User: A glutamate on a target loop, with an aspartate just beyond it, marks this site on the anti-sigma F factor antagonist from Oscillospiraceae. The binder is an antibody Fv, numbered sequentially along each chain.

Target: MRMEYIGTTLVVKLEGEIDQSCAAEIRTDIDRAILLKNAKNLILDFAGVSFMDSSGIGVIIGRYKQMKARGGKTMIIRTQPQVDKILELSGLKKIMDCG

Starting Fv: VH: QVQLVQSGAEVKKPGSSVKVSCKASGGGYTLRHVGWVRQAPGQGLEWVGSVNTESGTTNYARKFQGRVTITADKSSNIAYMELTSLRFEDTAVYYCARIHDMGIESDDSGNSRQLRVWGQGTTVTVSS VL: QSALTQPPSASGSPGQSVTISCTGTYNDIGEYDAISWYQQHAGKVPKLMIFENSRRPSGVPDRFSGSKSGNTASLTVSGLQAEDEADYYCSSYVESEAAFVFGGGTKLTVL

The two are predicted to dock like this:
Amino acid sequence: MRMEYIGTTLVVKLEGEIDQSCAAEIRTDIDRAILLKNAKNLILDFAGVSFMDSSGIGVIIGRYKQMKARGGKTMIIRTQPQVDKILELSGLKKIMDCG
Amino acid sequence: QVQLVQSGAEVKKPGSSVKVSCKASGGGYTLRHVGWVRQAPGQGLEWVGSVNTESGTTNYARKFQGRVTITADKSSNIAYMELTSLRFEDTAVYYCARIHDMGIESDDSGNSRQLRVWGQGTTVTVSS
Amino acid sequence: QSALTQPPSASGSPGQSVTISCTGTYNDIGEYDAISWYQQHAGKVPKLMIFENSRRPSGVPDRFSGSKSGNTASLTVSGLQAEDEADYYCSSYVESEAAFVFGGGTKLTVL
Repeated sequence: MRMEYIGTTLVVKLEGEIDQSCAAEIRTDIDRAILLKNAKNLILDFAGVSFMDSSGIGVIIGRYKQMKARGGKTMIIRTQPQVDKILELSGLKKIMDCG
Repeated sequence: QVQLVQSGAEVKKPGSSVKVSCKASGGGYTLRHVGWVRQAPGQGLEWVGSVNTESGTTNYARKFQGRVTITADKSSNIAYMELTSLRFEDTAVYYCARIHDMGIESDDSGNSRQLRVWGQGTTVTVSS
Repeated sequence: QSALTQPPSASGSPGQSVTISCTGTYNDIGEYDAISWYQQHAGKVPKLMIFENSRRPSGVPDRFSGSKSGNTASLTVSGLQAEDEADYYCSSYVESEAAFVFGGGTKLTVL
């Protein structure tokens, strides 16, 4: 997982499998990076994500709520077909931009 | 919270076979890629082989080729390891573990893989 | 037979730091291979402590740290506690073999 700041936006490049065994550490790392530079917007780049389960949805929702509470936005980009389907079924596409 | 549950201990005679099962406890956790590791009494960890549950593709350590068969039932989310022509030296605890890819890429390290979730182990004793 | 070499034992007193080495050939633990560390208490299942050379899974105390330089990886346990007494294994995934390789293990004793 790689992170970089572009202005007030934190870009998180996720990779590999996102499941119950790693969701907590991903959550902790993103939250720490948001606080470190007081990021207002979040971009989650899913280009390297080959698999995601419901625990990954929880990570996304939690960060969405956190950014919304700070007056900022969360965006998901570059999803593979299987991840995109999970996002559709979860209803997340109705509340945030996905591409 | 997520655990792999393995079948119970086995006592076998030399020349026989053993088949160990491995499944995720509870619902919602997908195995996807399962490895098998054994540990003889007082010894270190030894790689046996793996199966990809989606494709059925297997890879076996050279030491076990010809004697091990690792399979998976995708519909039941269960993996199996069968070891044949058992010898006294095959006495060990056999662990299954979920092979996890964290996707470290673009630094010269290649893909990062770890054994994150382990079964409790199955003791196999080969005795006459 | 493993290409990963660990000292067979290490020891320290409570509160001290102990470093366990893991040395391989260029192809097994060279500058491109990621190293993991596993802790195993007597009679227990191995537990992932470090992955990607230096990262900790959720729930692993920050007194466990990992590093890698050239062909040598290191696990450092600081603020040593009695519960740290266990066997520690380094491991790498060898892409060409589609297999994990393990070091011989290091028995850590807390004095």

What holds them together?

Expert: That glutamate, target Glu17, forms salt bridges with VH Arg32 and Arg98, and Arg98 also reaches target Asp19. VL rests against a helix carrying target Glu25. All structures and binding effects here are a prediction model's estimates, presumably reasonable but never measured.

User: What do VH R32L and D101N do with VL S58E?

Expert: They are predicted to weaken binding. In CDR-H1, leucine cannot replace Arg32's salt bridge to target Glu17. CDR-H3 Asp101 hydrogen-bonds to Glu17 through its backbone, while CDR-L2 Ser58 touches target Ala24 and Glu25, where another acid may be repelled. The variant cannot be placed reliably, so these explanations are inferences.

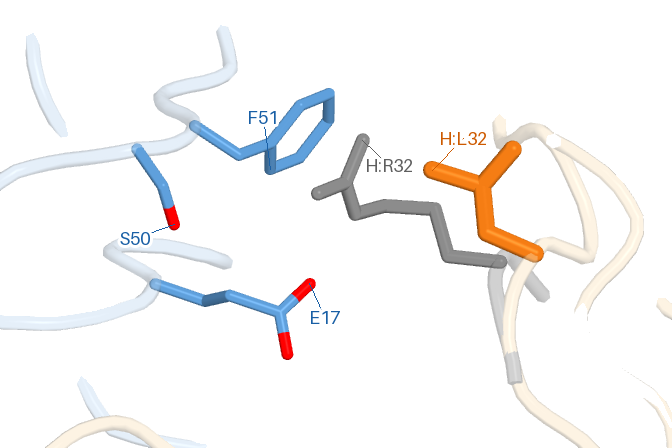
VH R32L overlaid on the baseline pose near target Glu17 and Phe51, with the old side chain gray, the new orange and target residues blue. Here and below, any dashes link polar atoms that lie close in one sampled model; a bond that most other predictions lack is treated as absent in the text.

User: And VH R98S, E105A and D107L, all in CDR-H3?

Expert: This design is predicted to bind worse, and its position is uncertain. Alanine removes an acid near target Glu15, and Asp107 only grazes target Arg2. Losing Arg98's bridges to target Glu17 and Asp19 may outweigh any relief.

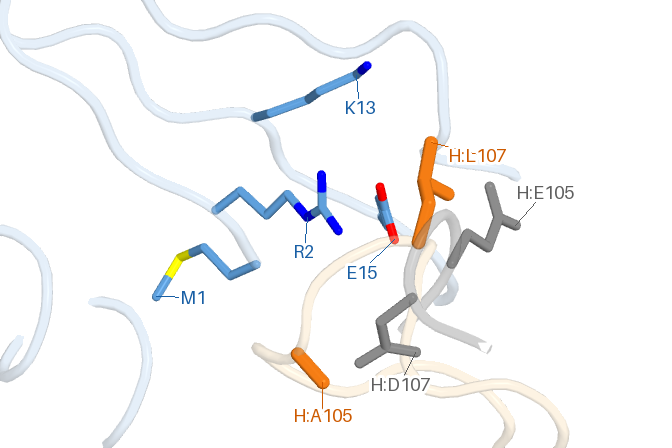
VH E105A and D107L overlaid on the baseline pose near target Arg2 and Glu15.

User: How about VH E105K with R116L?

Expert: Weaker binding is predicted, without a dependable pose. Lysine could complement target Glu15, but leucine gives up CDR-H3 Arg116's salt bridge to target Glu25 and its hydrogen bond to the target Ser21 backbone.

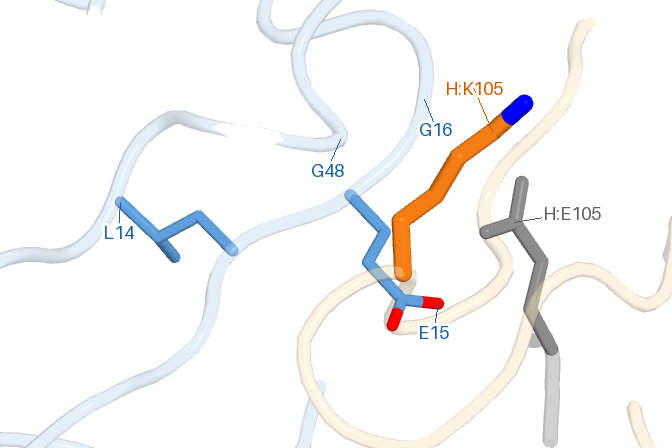
VH E105K overlaid on the baseline pose near target Glu15.

User: VH D101G with S106R?

Expert: The pair is predicted to weaken binding, and no clear arrangement emerges. Glycine may loosen the backbone that bonds to target Glu17. CDR-H3 Ser106 brushes target Arg2, which could repel an arginine.

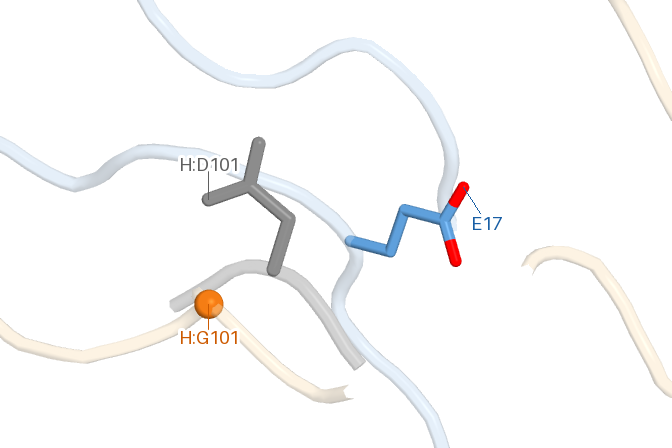
VH D101G beside target Glu17.

User: What about VH R98P and VL F51L?

Expert: They are predicted to bind worse, with the placement unresolved. Proline removes the bridges to target Glu17 and Asp19 and constrains the base of CDR-H3. Leucine replaces a framework ring lying against target Glu25.

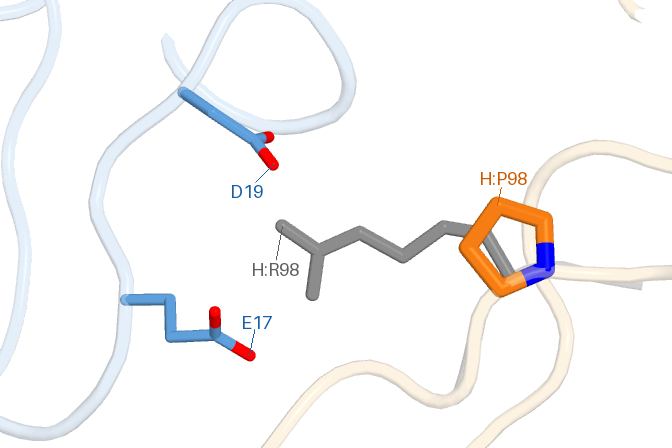
VH R98P overlaid on the baseline pose near target Glu17 and Asp19.

User: Suppose VH R32L comes with E105D.

Expert: Binding is predicted to weaken, and the pose is doubtful. Aspartate keeps the negative charge near target Glu15. Leucine might preserve Arg32's contact with target Phe51, but cannot neutralize Glu17.

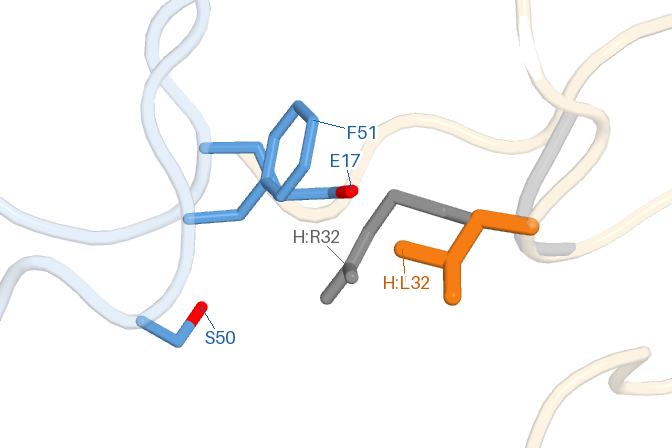
VH R32L overlaid on the baseline pose near target Glu17, Ser50 and Phe51.

User: And VH R32G with S106E?

Expert: This too is predicted to bind worse, with no trustworthy pose. Glutamate could attract target Arg2, but glycine removes the side chain that meets target Glu17 and Phe51.

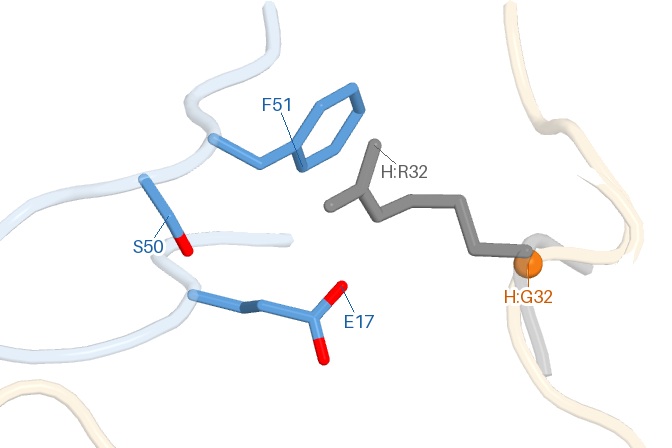
VH R32G overlaid on the baseline pose near target Glu17 and Phe51.

User: What happens with VH Y29M and D101H?

Expert: The prediction is weaker binding and an uncertain fit. Methionine replaces the CDR-H1 ring resting on target Asp19. Histidine removes an acid beside target Glu17 and could keep the backbone bonds, so losing the tyrosine may be the cost.

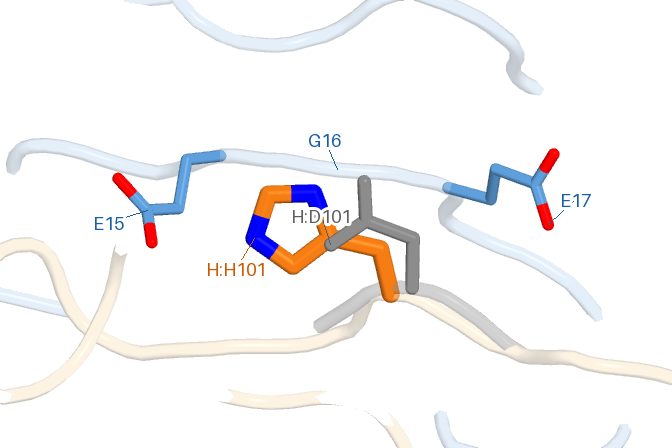
VH D101H near target Glu15, Gly16 and Glu17.

User: VH D101H, M102F and Q114K?

Expert: Together they are predicted to weaken binding, leaving no credible pose. In CDR-H3, Met102 touches target Cys22, and phenylalanine is a stiffer substitute. Gln114 has no lasting target contact. The contacts don't explain this result.

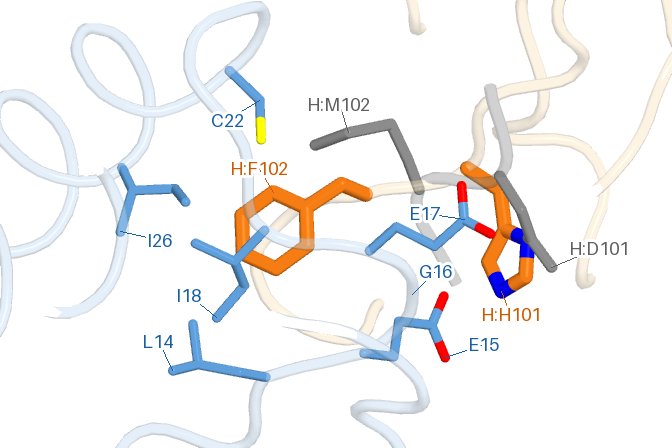
VH M102F and D101H near target Glu17, Cys22 and Ile26.

User: And VH D101K, M102F and S106E?

Expert: That design is predicted to bind worse. Lysine near target Glu17, a ring near Cys22 and glutamate near Arg2 all sound compatible, but without a reliable pose the cause is unclear.

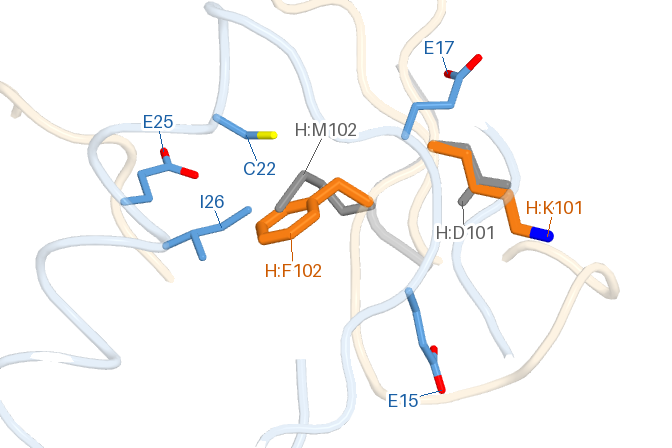
VH M102F and D101K near target Glu17, Cys22 and Ile26.

User: What about VH D101H with S106Q?

Expert: This pair is predicted to bind better and becomes the baseline. His101 keeps the backbone hydrogen bonds to target Glu17 and now also lies against it. Gln106 has no persistent target contact, and VL Ser58 slips off target Ala24. Removing an acid from this acidic patch plausibly helps, though D101H also appears in designs predicted to bind worse, so its companions matter.

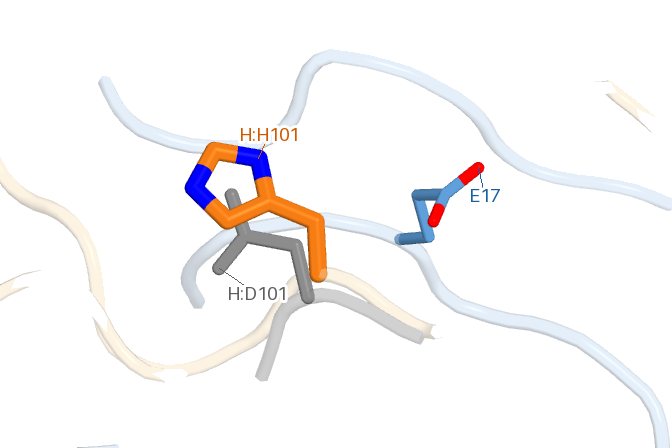
VH D101H beside target Glu17.

User: From there, VH M102I and D108T?

Expert: They are predicted to weaken binding, and the placement becomes unreliable. Threonine forfeits CDR-H3 Asp108's salt bridge to target Arg2, while branched isoleucine may fit against target Cys22 less easily than methionine.

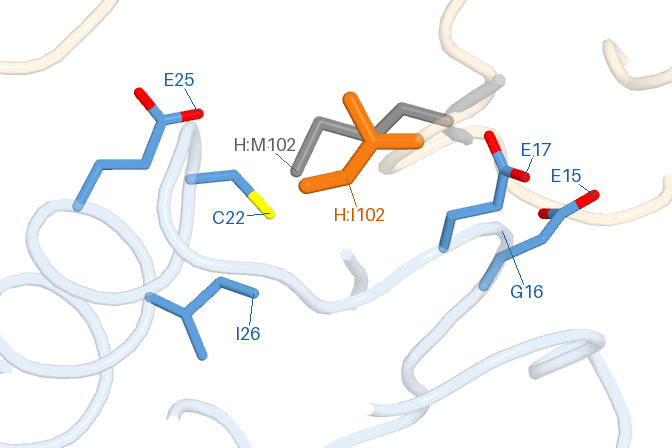
VH M102I near target Cys22, Glu25 and Ile26.

User: How do VH H33R, M102F and I104Y fare?

Expert: They are predicted to strengthen binding, and all are carried forward. CDR-H3 Ile104 offers a backbone bond to target Glu15, whereas Tyr104 nestles against target Met1, Val12, Leu14 and Asp29 and hydrogen-bonds to Asp29. Phe102 touches target Ile26 as well as Cys22. Position 33, in CDR-H1, has no steady target contact either way.

Elsewhere, VH Glu105 gains a backbone bond to target Lys13 and a salt bridge to Arg78, and VH Tyr29 hydrogen-bonds to target Asp19, though VH His101 stops lying against Glu17. The rings probably cover hydrophobic surface between the target's strand and helix, but no swap is isolated.

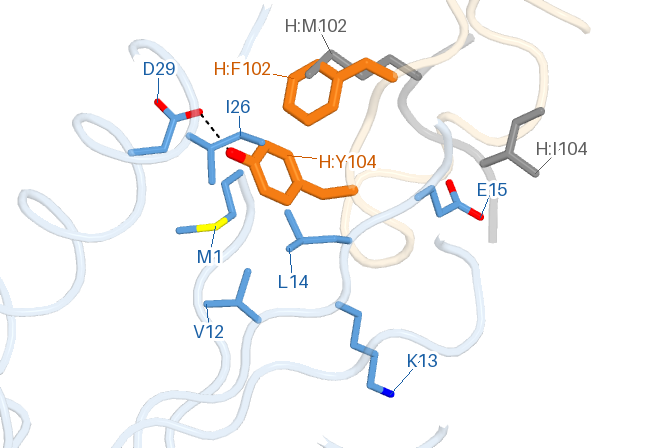
VH I104Y and M102F near target Val12, Leu14, Ile26 and Asp29, with the old binder overlaid on the new pose.

User: Next, VH I99V with VL F51R?

Expert: Better binding is predicted, making this the baseline. VL Arg51 forms a salt bridge with target Glu25, where phenylalanine merely rested. That charge pairing is the likelier reason, since CDR-H3 position 99 only skims target Glu17 before and after. VH Arg116 gains contact with target Cys22 and VL Arg55 with Met1, while VH Glu105 loses target Arg78 and VH Asp107 leaves Met1.

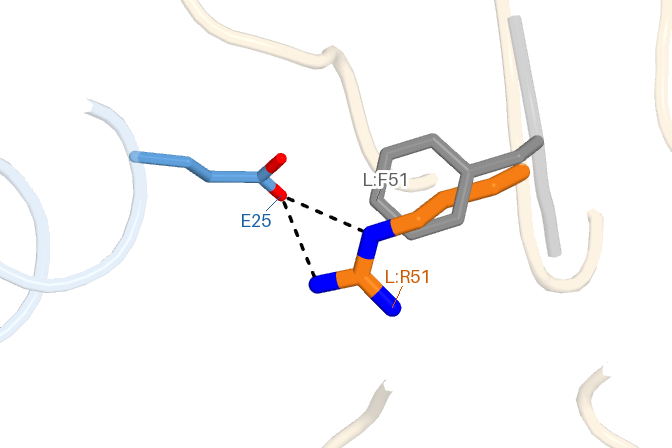
VL F51R beside target Glu25.

User: What of VH Y104V and R116T?

Expert: They are predicted to bind far worse. Valine touches target Met1 and Glu25 but loses tyrosine's hold on Met3, Val12, Leu14 and Asp29. Threonine gives up Arg116's contacts with target Ser21, Cys22 and Glu25. The Fv shifts, and although VL Arg55 picks up Glu25, VH hydrogen bonds to target Glu17 and Asp19 are lost. Both smaller side chains probably fall short of their partners.

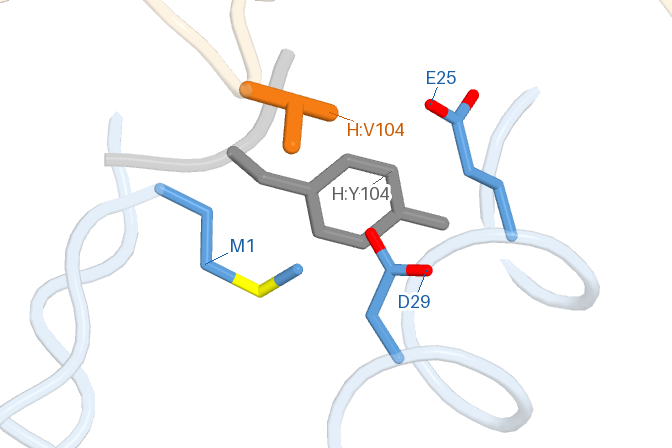
VH Y104V near target Met1, Glu25 and Asp29, with the old binder overlaid on the new pose.

User: VH H101R, G103R and Y104I?

Expert: Much weaker binding is predicted. Both arginines form salt bridges with target Glu15, but CDR-H3 position 103 trades its backbone bond to Glu15 for one to Met1. Ile104 reaches only target Met1 and Arg2, and VH Glu105 and Gln106 lose the baseline's hydrogen bonds to the target backbone at Lys13 and Val11. The added charge pairs apparently cannot make up for the lost ring and strand pairing.

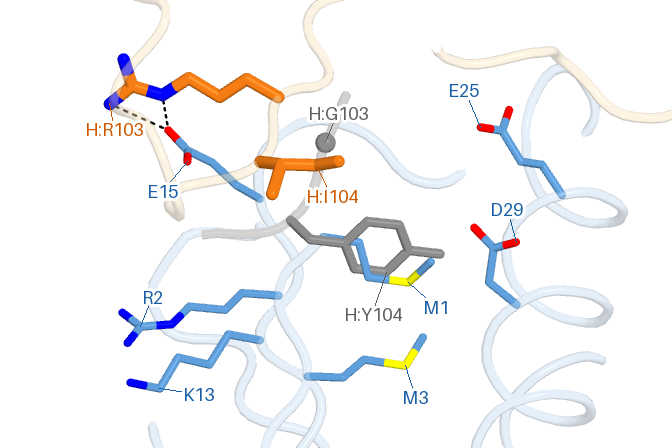
VH Y104I and G103R near target Met1, Arg2, Glu15 and Asp29.

User: And VH Y104I with E105A?

Expert: These swaps are predicted to weaken binding greatly. Ile104 touches only target Arg2, and Ala105 meets target Glu15 instead of pairing with Lys13. VH Gln106 again loses target Val11 and Lys13. Each design that removes Tyr104 suffers a large predicted drop, suggesting it anchors the loop, though it is never changed alone.

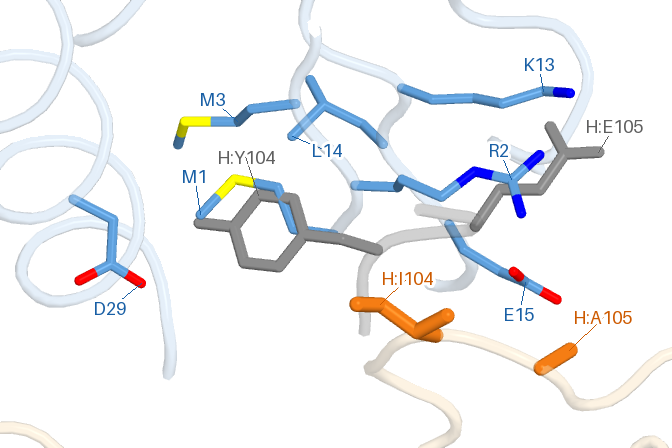
VH Y104I and E105A near target Arg2, Lys13, Glu15 and Asp29.

User: Which design comes out best overall?

Expert: The one with VH H33R, I99V, D101H, M102F, I104Y and S106Q, plus VL F51R. It is predicted to bind far better than the start, with a confidently modelled interface.

Final Fv: VH: QVQLVQSGAEVKKPGSSVKVSCKASGGGYTLRRVGWVRQAPGQGLEWVGSVNTESGTTNYARKFQGRVTITADKSSNIAYMELTSLRFEDTAVYYCARVHHFGYEQDDSGNSRQLRVWGQGTTVTVSS VL: QSALTQPPSASGSPGQSVTISCTGTYNDIGEYDAISWYQQHAGKVPKLMIRENSRRPSGVPDRFSGSKSGNTASLTVSGLQAEDEADYYCSSYVESEAAFVFGGGTKLTVL

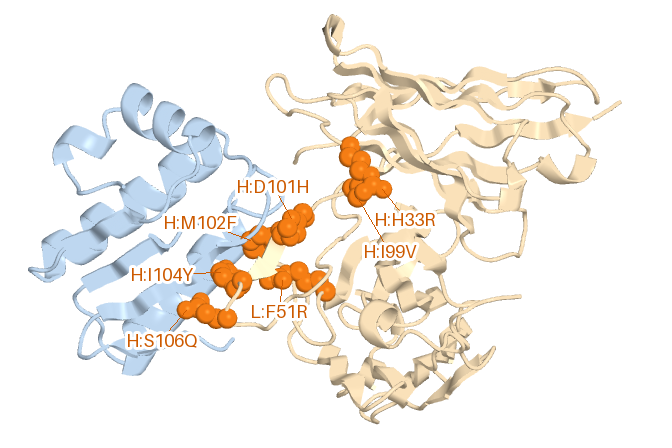
The final complex, with the target pale blue, the binder pale orange and side chains that differ from the start as orange spheres.

User: So what does this target want from a binder?

Expert: The predictions favor positive charge facing its acids: VH Arg32 and Arg98 at target Glu17 and Asp19, and VH Arg116 and VL Arg51 at target Glu25. VH Tyr29 and His100 add hydrogen bonds to Asp19.

They also favor aromatic rings in CDR-H3. Phe102 covers target Cys22 and Ile26, while Tyr104 combines bulk against target Met1, Met3, Val12 and Leu14 with a hydrogen bond to Asp29. Around these rings, VH His101, Gly103 and Glu105 pair backbone to backbone with target Glu17, Glu15 and Lys13, and VH Gln106 extends the hydrogen bonding to target Val11.

The predictions argue against stripping out those VH arginines, shrinking Tyr104, or adding salt bridges at the expense of the strand pairing. Because the swaps come in groups, the evidence supports this combination more firmly than any single residue.